# Designing a helical minibinder for a RelE/ParE family toxin

How does a binder cover a surface where oily and charged side chains lie side by side? Burying hydrophobic groups is usually favorable, but taking water away from a charge is costly unless a polar partner replaces it. This is the problem posed by a largely helical site on a type II toxin-antitoxin system RelE/ParE family toxin from a Hyphomicrobiales bacterium.

Target sequence: MKVVLHPGVRSDLESILEWLASERPAAIEPLLRHIDEAIARLSAWPGVAPPVEFGSDIRVVALTRHPYRIFYRVARDAIQILHIRHTSRAPWEGGR

The starting design is an 83-residue minibinder that meets the site with two helices: SAKARVAEAVRAMKKFMKRVLKKIRKMLAEAEEEDEEEEEDLDEKLPILVFLADVAKSVAKKHVKRYRKRRGGGDEEEEEEEQ

This is the structural model for those sequences.
Amino acid sequence: MKVVLHPGVRSDLESILEWLASERPAAIEPLLRHIDEAIARLSAWPGVAPPVEFGSDIRVVALTRHPYRIFYRVARDAIQILHIRHTSRAPWEGGR
Amino acid sequence: SAKARVAEAVRAMKKFMKRVLKKIRKMLAEAEEEDEEEEEDLDEKLPILVFLADVAKSVAKKHVKRYRKRRGGGDEEEEEEEQ
Repeated sequence: MKVVLHPGVRSDLESILEWLASERPAAIEPLLRHIDEAIARLSAWPGVAPPVEFGSDIRVVALTRHPYRIFYRVARDAIQILHIRHTSRAPWEGGR
Repeated sequence: SAKARVAEAVRAMKKFMKRVLKKIRKMLAEAEEEDEEEEEDLDEKLPILVFLADVAKSVAKKHVKRYRKRRGGGDEEEEEEEQ
């Protein structure tokens, strides 16, 4: 299934990599690799993860070895990756 | 130190980019053999790999530029390692 990356994903990743560069540089390479693997799994099984909340069209998958989650939506012809966010960030609160 | 952590981060991003290049070369070689499954894999996987590598490249370039400025002119001995 085709994957479409929302513009916010680039901004999210740049912020994450900048933070890791100063705080935990050793996590950078495995994080990028695991993000690639996670997106590949979503392309293969779009409905594998639960909705963010009941009735939402936004789904979330956790990167179990990293404190980050991938937020996505299943459209008719594509998976739309919306955000990659730290797990300690506040619940879904108006930000996309 | 913060300087040491930034240098390590740049190396980590370069390592990921090198891994992506190796994976792309492998995927292209398999697609050249006219395997339809490998061509579909290429079409689905390549854009994501390129995107991730480009983000890593952008962040690494920002820090390499800052690092060289601080030293008052780059030393290029770090470039002698094989890529």

All structures and outcomes here are computed, so each verdict reflects a modelled interface and not a laboratory measurement. Each mutant is made from, and compared with, the best design so far, called the baseline. Mutations always refer to the binder.

## 1. E8Y + L52W

What happens when E8Y + L52W puts a large aromatic side chain on each helix?

Prediction: The mutant ranks far lower, and the starting design remains the baseline. Binder Leu52, on helix 2, rests against target Ile35 and Asp36. Tryptophan also reaches target Leu13 and Leu32 and hydrogen-bonds to Asp36, while binder Tyr8 adds target Ala26 to its contact with Pro25. Elsewhere, however, helix 1 loses packing against target Pro25 and Ile28. The extra bulk may unseat that helix, though neither mutation can be blamed alone.

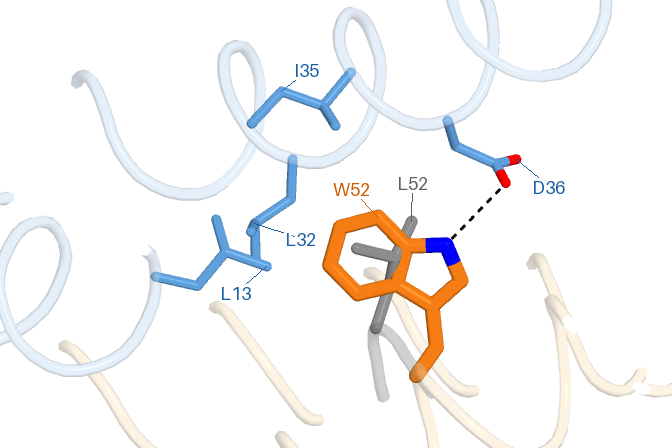
L52W with the old side chain in gray, the new one in orange, and target Leu13, Leu32, Ile35 and Asp36 in blue. Only one of the repeated predictions is pictured each time, with dashes for its possible hydrogen bonds; a bond that most other predictions lack is treated as absent in the text.

## 2. F16T

How does the design respond to F16T, a small polar residue in place of a ring on helix 1?

Prediction: Modelled affinity is far lower, so the mutation is dropped. Binder Phe16 lies against target Leu32, a hydrophobic pairing that threonine is probably too short and polar to reproduce. The mutant cannot be placed reliably on the target, leaving its new contacts unknown.

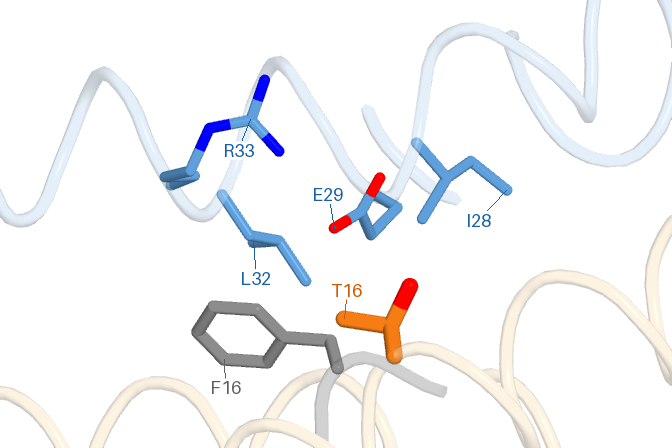
F16T beside target Ile28, Glu29, Leu32 and Arg33.

## 3. F16M + L49A

What about F16M + L49A, which keeps both positions nonpolar?

Prediction: This pair ranks far below the baseline and is discarded. Methionine replaces the ring that meets target Leu32, and alanine shortens binder Leu49, a helix 2 residue that only grazes target Asp36. No dependable bound arrangement emerges, so the contacts cannot show how the loss is shared.

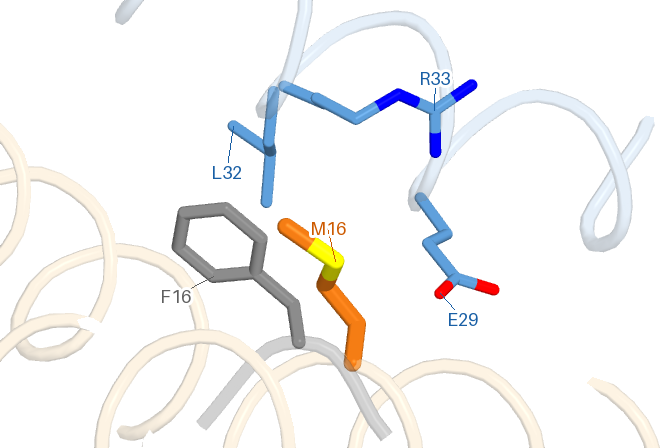
F16M near target Glu29, Leu32 and Arg33.

## 4. R19F + D54N

What follows when R19F + D54N removes a charge from each helix?

Prediction: Computed affinity is lower, and both charges stay. Binder Arg19 forms a salt bridge with target Glu29 but sits near the like charge of target Arg33. Phenylalanine gives up the bridge and leans on Arg33. On helix 2, binder Asp54 pairs with target Arg10, which neutral asparagine hardly contacts. Either lost salt bridge could account for the decline.

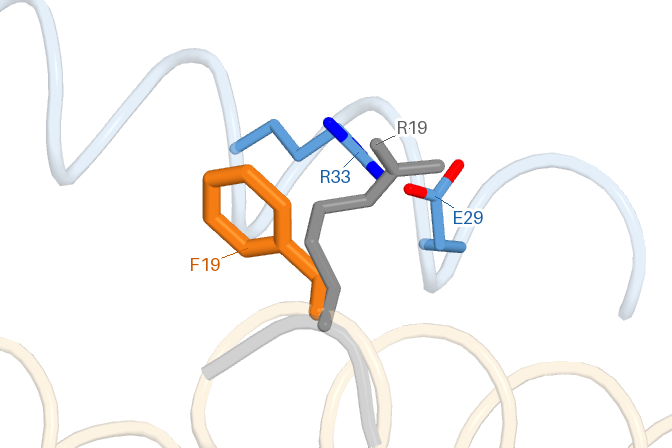
R19F with target Glu29 and Arg33.

## 5. A12Q

Where does A12Q, a longer and more polar side chain on helix 1, leave the design?

Prediction: It ranks higher and becomes the baseline. Binder Ala12 touches only target Ile28. Glutamine keeps that contact, extends to target Ala26 and Glu29, and hydrogen-bonds to the Glu29 backbone. Its methylene groups can pack while its amide satisfies a polar group, which plausibly outweighs the contact lost between binder Ala9 and target Pro25.

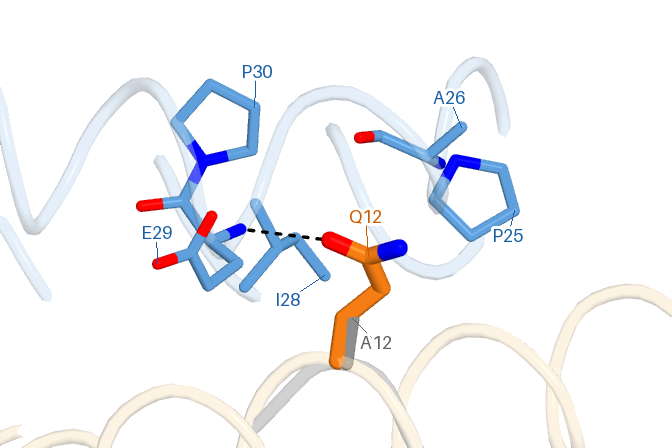
A12Q among target Pro25, Ala26, Ile28, Glu29 and Pro30.

## 6. K26I

Does it matter if K26I trades a charge for a branched hydrocarbon farther along helix 1?

Prediction: The ranking is essentially unchanged, and the baseline keeps its lysine. Neither side chain makes a lasting contact with the target, which probably explains the indifference.

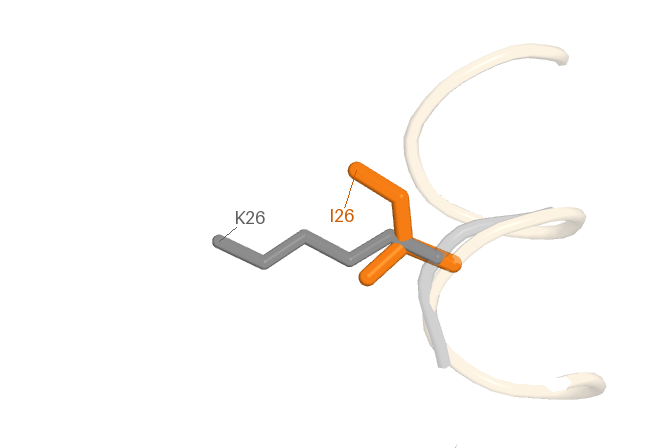
K26I, with no target residue near enough to draw.

## 7. K45Q

What is the effect of K45Q, which neutralizes a lysine on helix 2?

Prediction: Expected affinity stays about level, so the mutation is not adopted. Binder position 45 has no steady partner on the target as lysine or as glutamine, so its charge appears to contribute little.

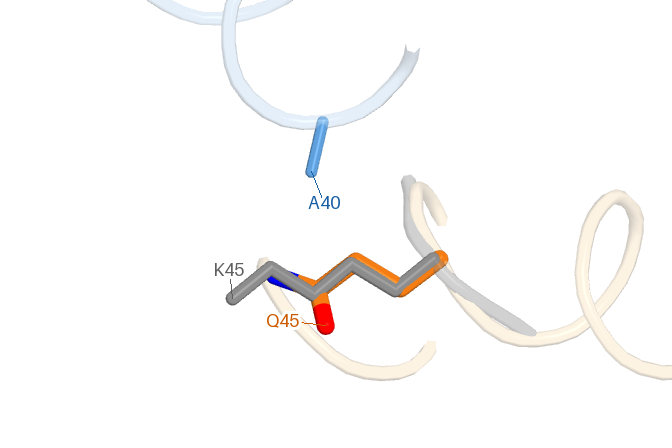
K45Q and target Ala40.

## 8. F16H + L49V

How does F16H + L49V fare, with a polar ring at one position and a shorter branched chain at the other?

Prediction: The mutant ranks far lower and is set aside. In the current baseline, binder Phe16 presses against target Leu32 and Arg33, and binder Leu49 against target Asp36. The mutant yields no trustworthy complex to compare. Histidine may be too polar to cover a leucine, and valine favors helices less than leucine does, but their effects are not separated.

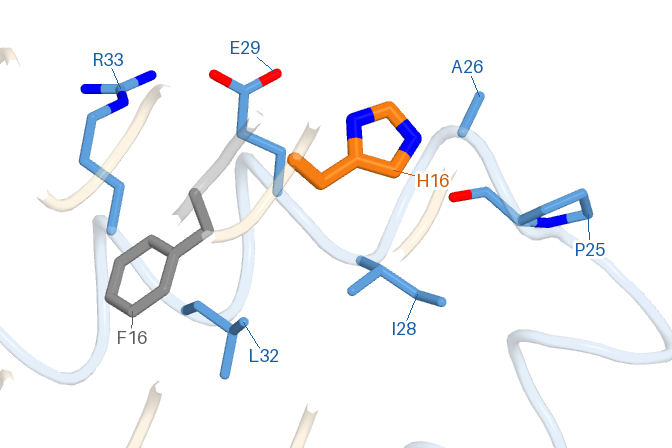
F16H with target Pro25, Ala26, Ile28, Glu29, Leu32 and Arg33.

## 9. F16M

What does F16M do on its own?

Prediction: Modelled affinity is far lower, and the baseline stands. Binder Met16 still reaches target Leu32 but exchanges Arg33 for Glu29. Other contacts shift too, with binder Ile48 losing target Ile39. Hydrophobic character alone therefore seems insufficient. Every replacement tried for binder Phe16 fits a need for a broad, nonpolar ring that can lie against both leucine and arginine.

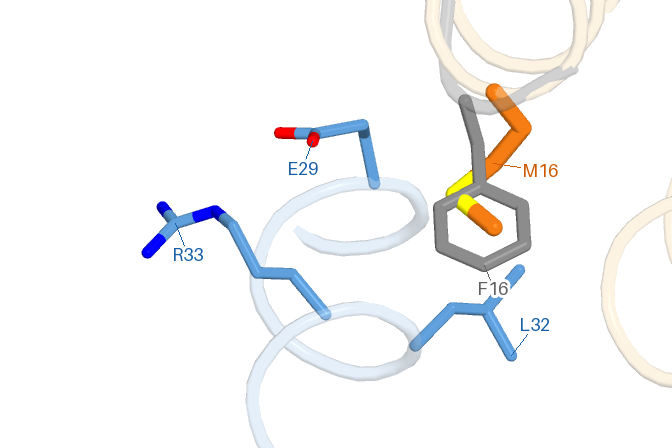
F16M alongside target Glu29, Leu32 and Arg33.

## 10. V6I + R19Y

What comes of V6I + R19Y, both on helix 1?

Prediction: The pair roughly ties with the baseline and is not kept. Binder Ile6 settles against target Ala21, which valine only brushes. Binder Tyr19 lies along target Arg33 and forfeits the salt bridge to target Glu29. That bridge thus looks replaceable, which casts suspicion on D54N in mutant 4. The inference is tentative, since the rings differ and V6I could be offsetting a loss.

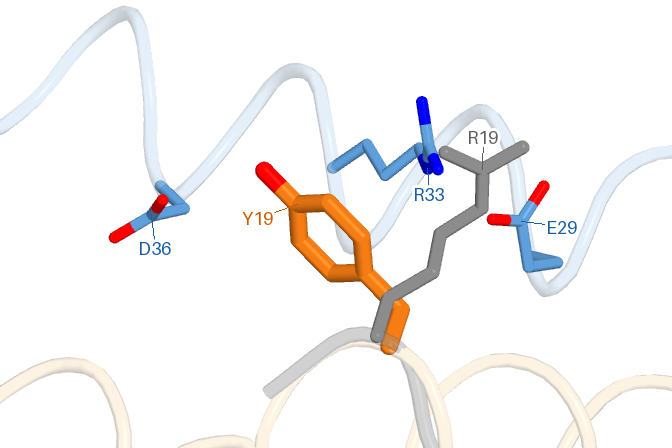
R19Y near target Glu29, Arg33 and Asp36.

## 11. E8I

How does the ranking respond when E8I makes an acidic position on helix 1 hydrophobic?

Prediction: It hardly moves, and the baseline is retained. Both glutamate and isoleucine rest on target Pro25. A proline ring offers no charge to pair with, so the carbon atoms of either side chain may serve equally well.

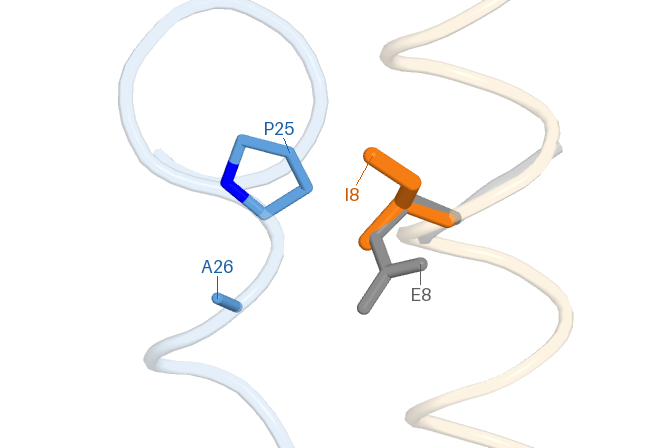
E8I beside target Pro25 and Ala26.

## 12. K23R + S58A

What results from the conservative pair K23R + S58A?

Prediction: Computed affinity is about the same, and neither mutation goes forward. On helix 1, arginine preserves the salt bridge from binder Lys23 to target Asp36, suggesting that either positive group suits it. On helix 2, binder Ser58 only skims target Arg10 and Glu14, and alanine stays marginally in touch with Arg10.

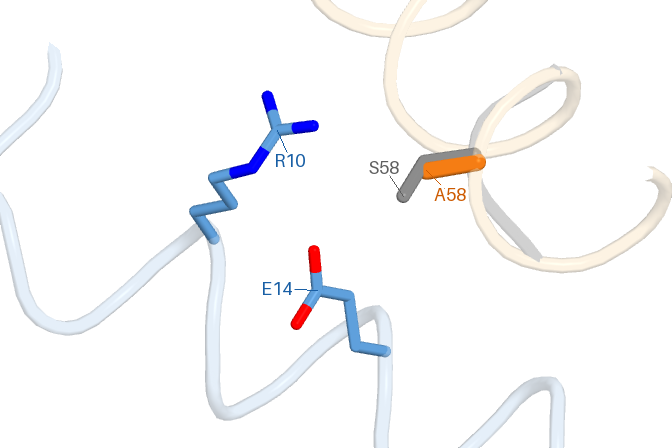
S58A with target Arg10 and Glu14.

## 13. K62L

What if K62L replaces a lysine late in helix 2 with leucine?

Prediction: The mutant ranks about even with the baseline, which stays in place. Binder Lys62 forms a salt bridge with target Glu18 in the starting design, but in this baseline it scarcely reaches that residue, and leucine does no more. There may be little to lose. A new hydrogen bond from binder Ser58 to target Arg10 brings no evident net gain.

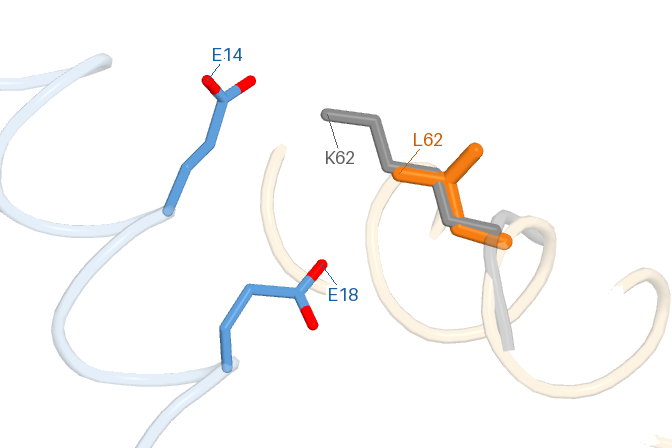
K62L near target Glu14 and Glu18.

## 14. V6Y + L49F

How do two added rings, V6Y + L49F, affect the design?

Prediction: Expected affinity is lower, so both are rejected. Binder Tyr6 covers target Ala21 and Ser22, going beyond valine's faint contact, and binder Phe49 meets target Asp36 as leucine does. Meanwhile, binder His63 loses its packing against target Ala21. Crowding at either mutated position is possible, but this pair cannot distinguish them.

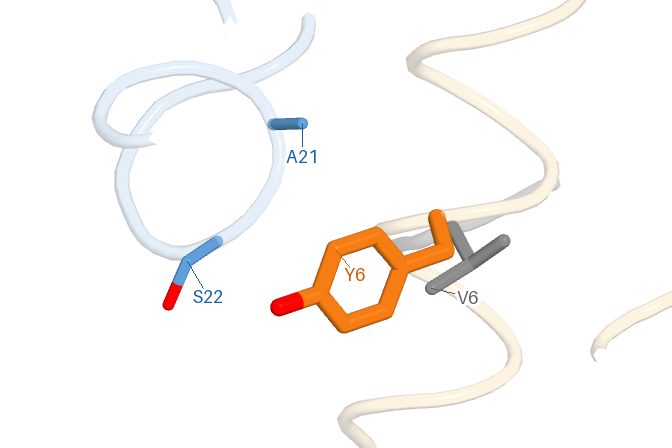
V6Y beside target Ala21 and Ser22.

## 15. L49Y

And what does a single new ring on helix 2, L49Y, do?

Prediction: It ranks lower, and leucine stays. Binder Tyr49 keeps the contact with target Asp36, but farther along the helix, binder His63 loses its hydrogen bond and packing with target Glu18. A ring at position 49 may alter how helix 2 sits, which would also fit the phenylalanine in mutant 14.

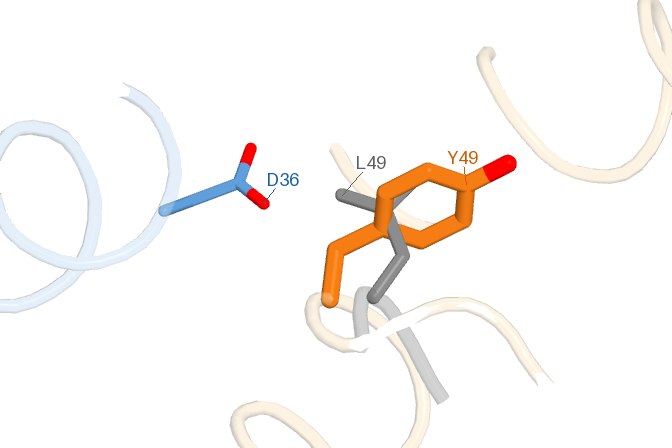
L49Y and target Asp36.

## 16. E8I + H63V

What happens when E8I + H63V places a branched nonpolar residue on each helix?

Prediction: Modelled affinity is higher, and both mutations enter the baseline. Binder Ile8 still rests on target Pro25. Binder Val63 keeps histidine's contact with target Ala21 but gives up its hydrogen bond and packing with Glu18. Binder Lys62 gains a salt bridge to target Glu14, while binder Val55 loses target Leu13.

Because E8I alone changes little, H63V is the likely source of the gain, possibly in cooperation with it. Valine may suit the small nonpolar alanine while leaving nearby charges room to pair.

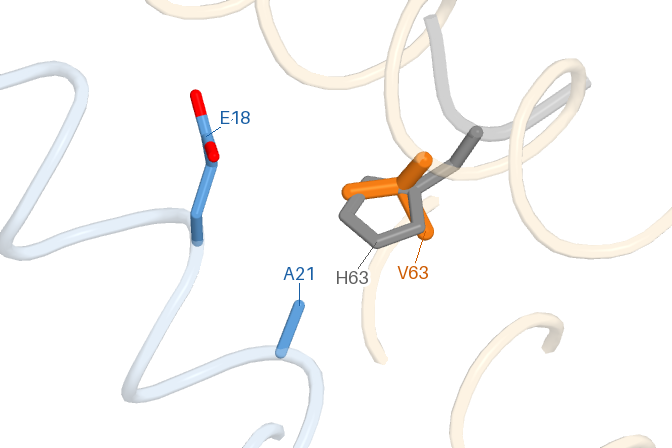
H63V with target Glu18 and Ala21.

## What this target wants from a binder

The best design overall is mutant 16, which carries E8I + A12Q + H63V. It ranks far higher than the starting design, and its interface is predicted with confidence.

Final sequence: SAKARVAIAVRQMKKFMKRVLKKIRKMLAEAEEEDEEEEEDLDEKLPILVFLADVAKSVAKKVVKRYRKRRGGGDEEEEEEEQ

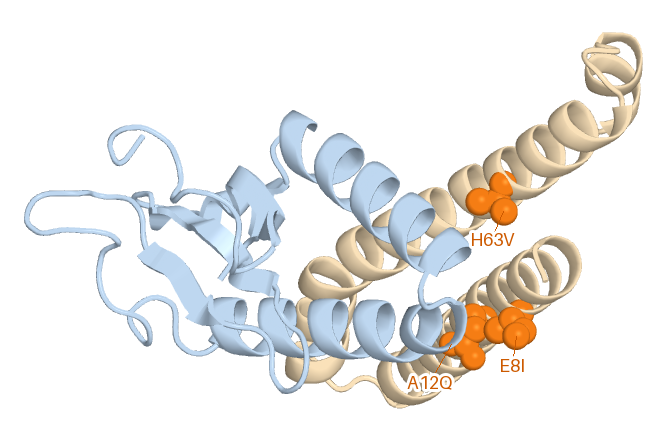
The final complex, with the target in pale blue, the binder in pale orange, and the side chains changed by E8I + A12Q + H63V as orange spheres.

On binder helix 1, the predictions most clearly favor phenylalanine at position 16, against target Leu32 and Arg33. They also favor glutamine over alanine at position 12, where it combines packing with a hydrogen bond to the target backbone. Either lysine or arginine at binder position 23 pairs with target Asp36.

On helix 2, the predictions favor leucine over a ring at position 49, and valine at position 63 in the presence of binder Ile8. Binder Ile48, Phe51, Leu52 and Val59 cover hydrophobic target residues including Leu5, Leu13, Ile35 and Leu17, although none is tested alone. Around them, binder Asp54 pairs with target Arg10, and binder Lys62 and Arg66 meet the acidic patch of target Glu14 and Glu18. The value of each salt bridge remains uncertain.

The predictions argue against replacing binder Phe16 or putting an aromatic residue at position 49. Less directly, they caution against tryptophan at 52 and neutralizing Asp54, each seen only in a double mutant. Binder positions 26 and 45 tolerate the mutations tried. Overall, the favored binder matches side-chain size and polarity to each patch, since added contacts alone do not ensure higher predicted affinity.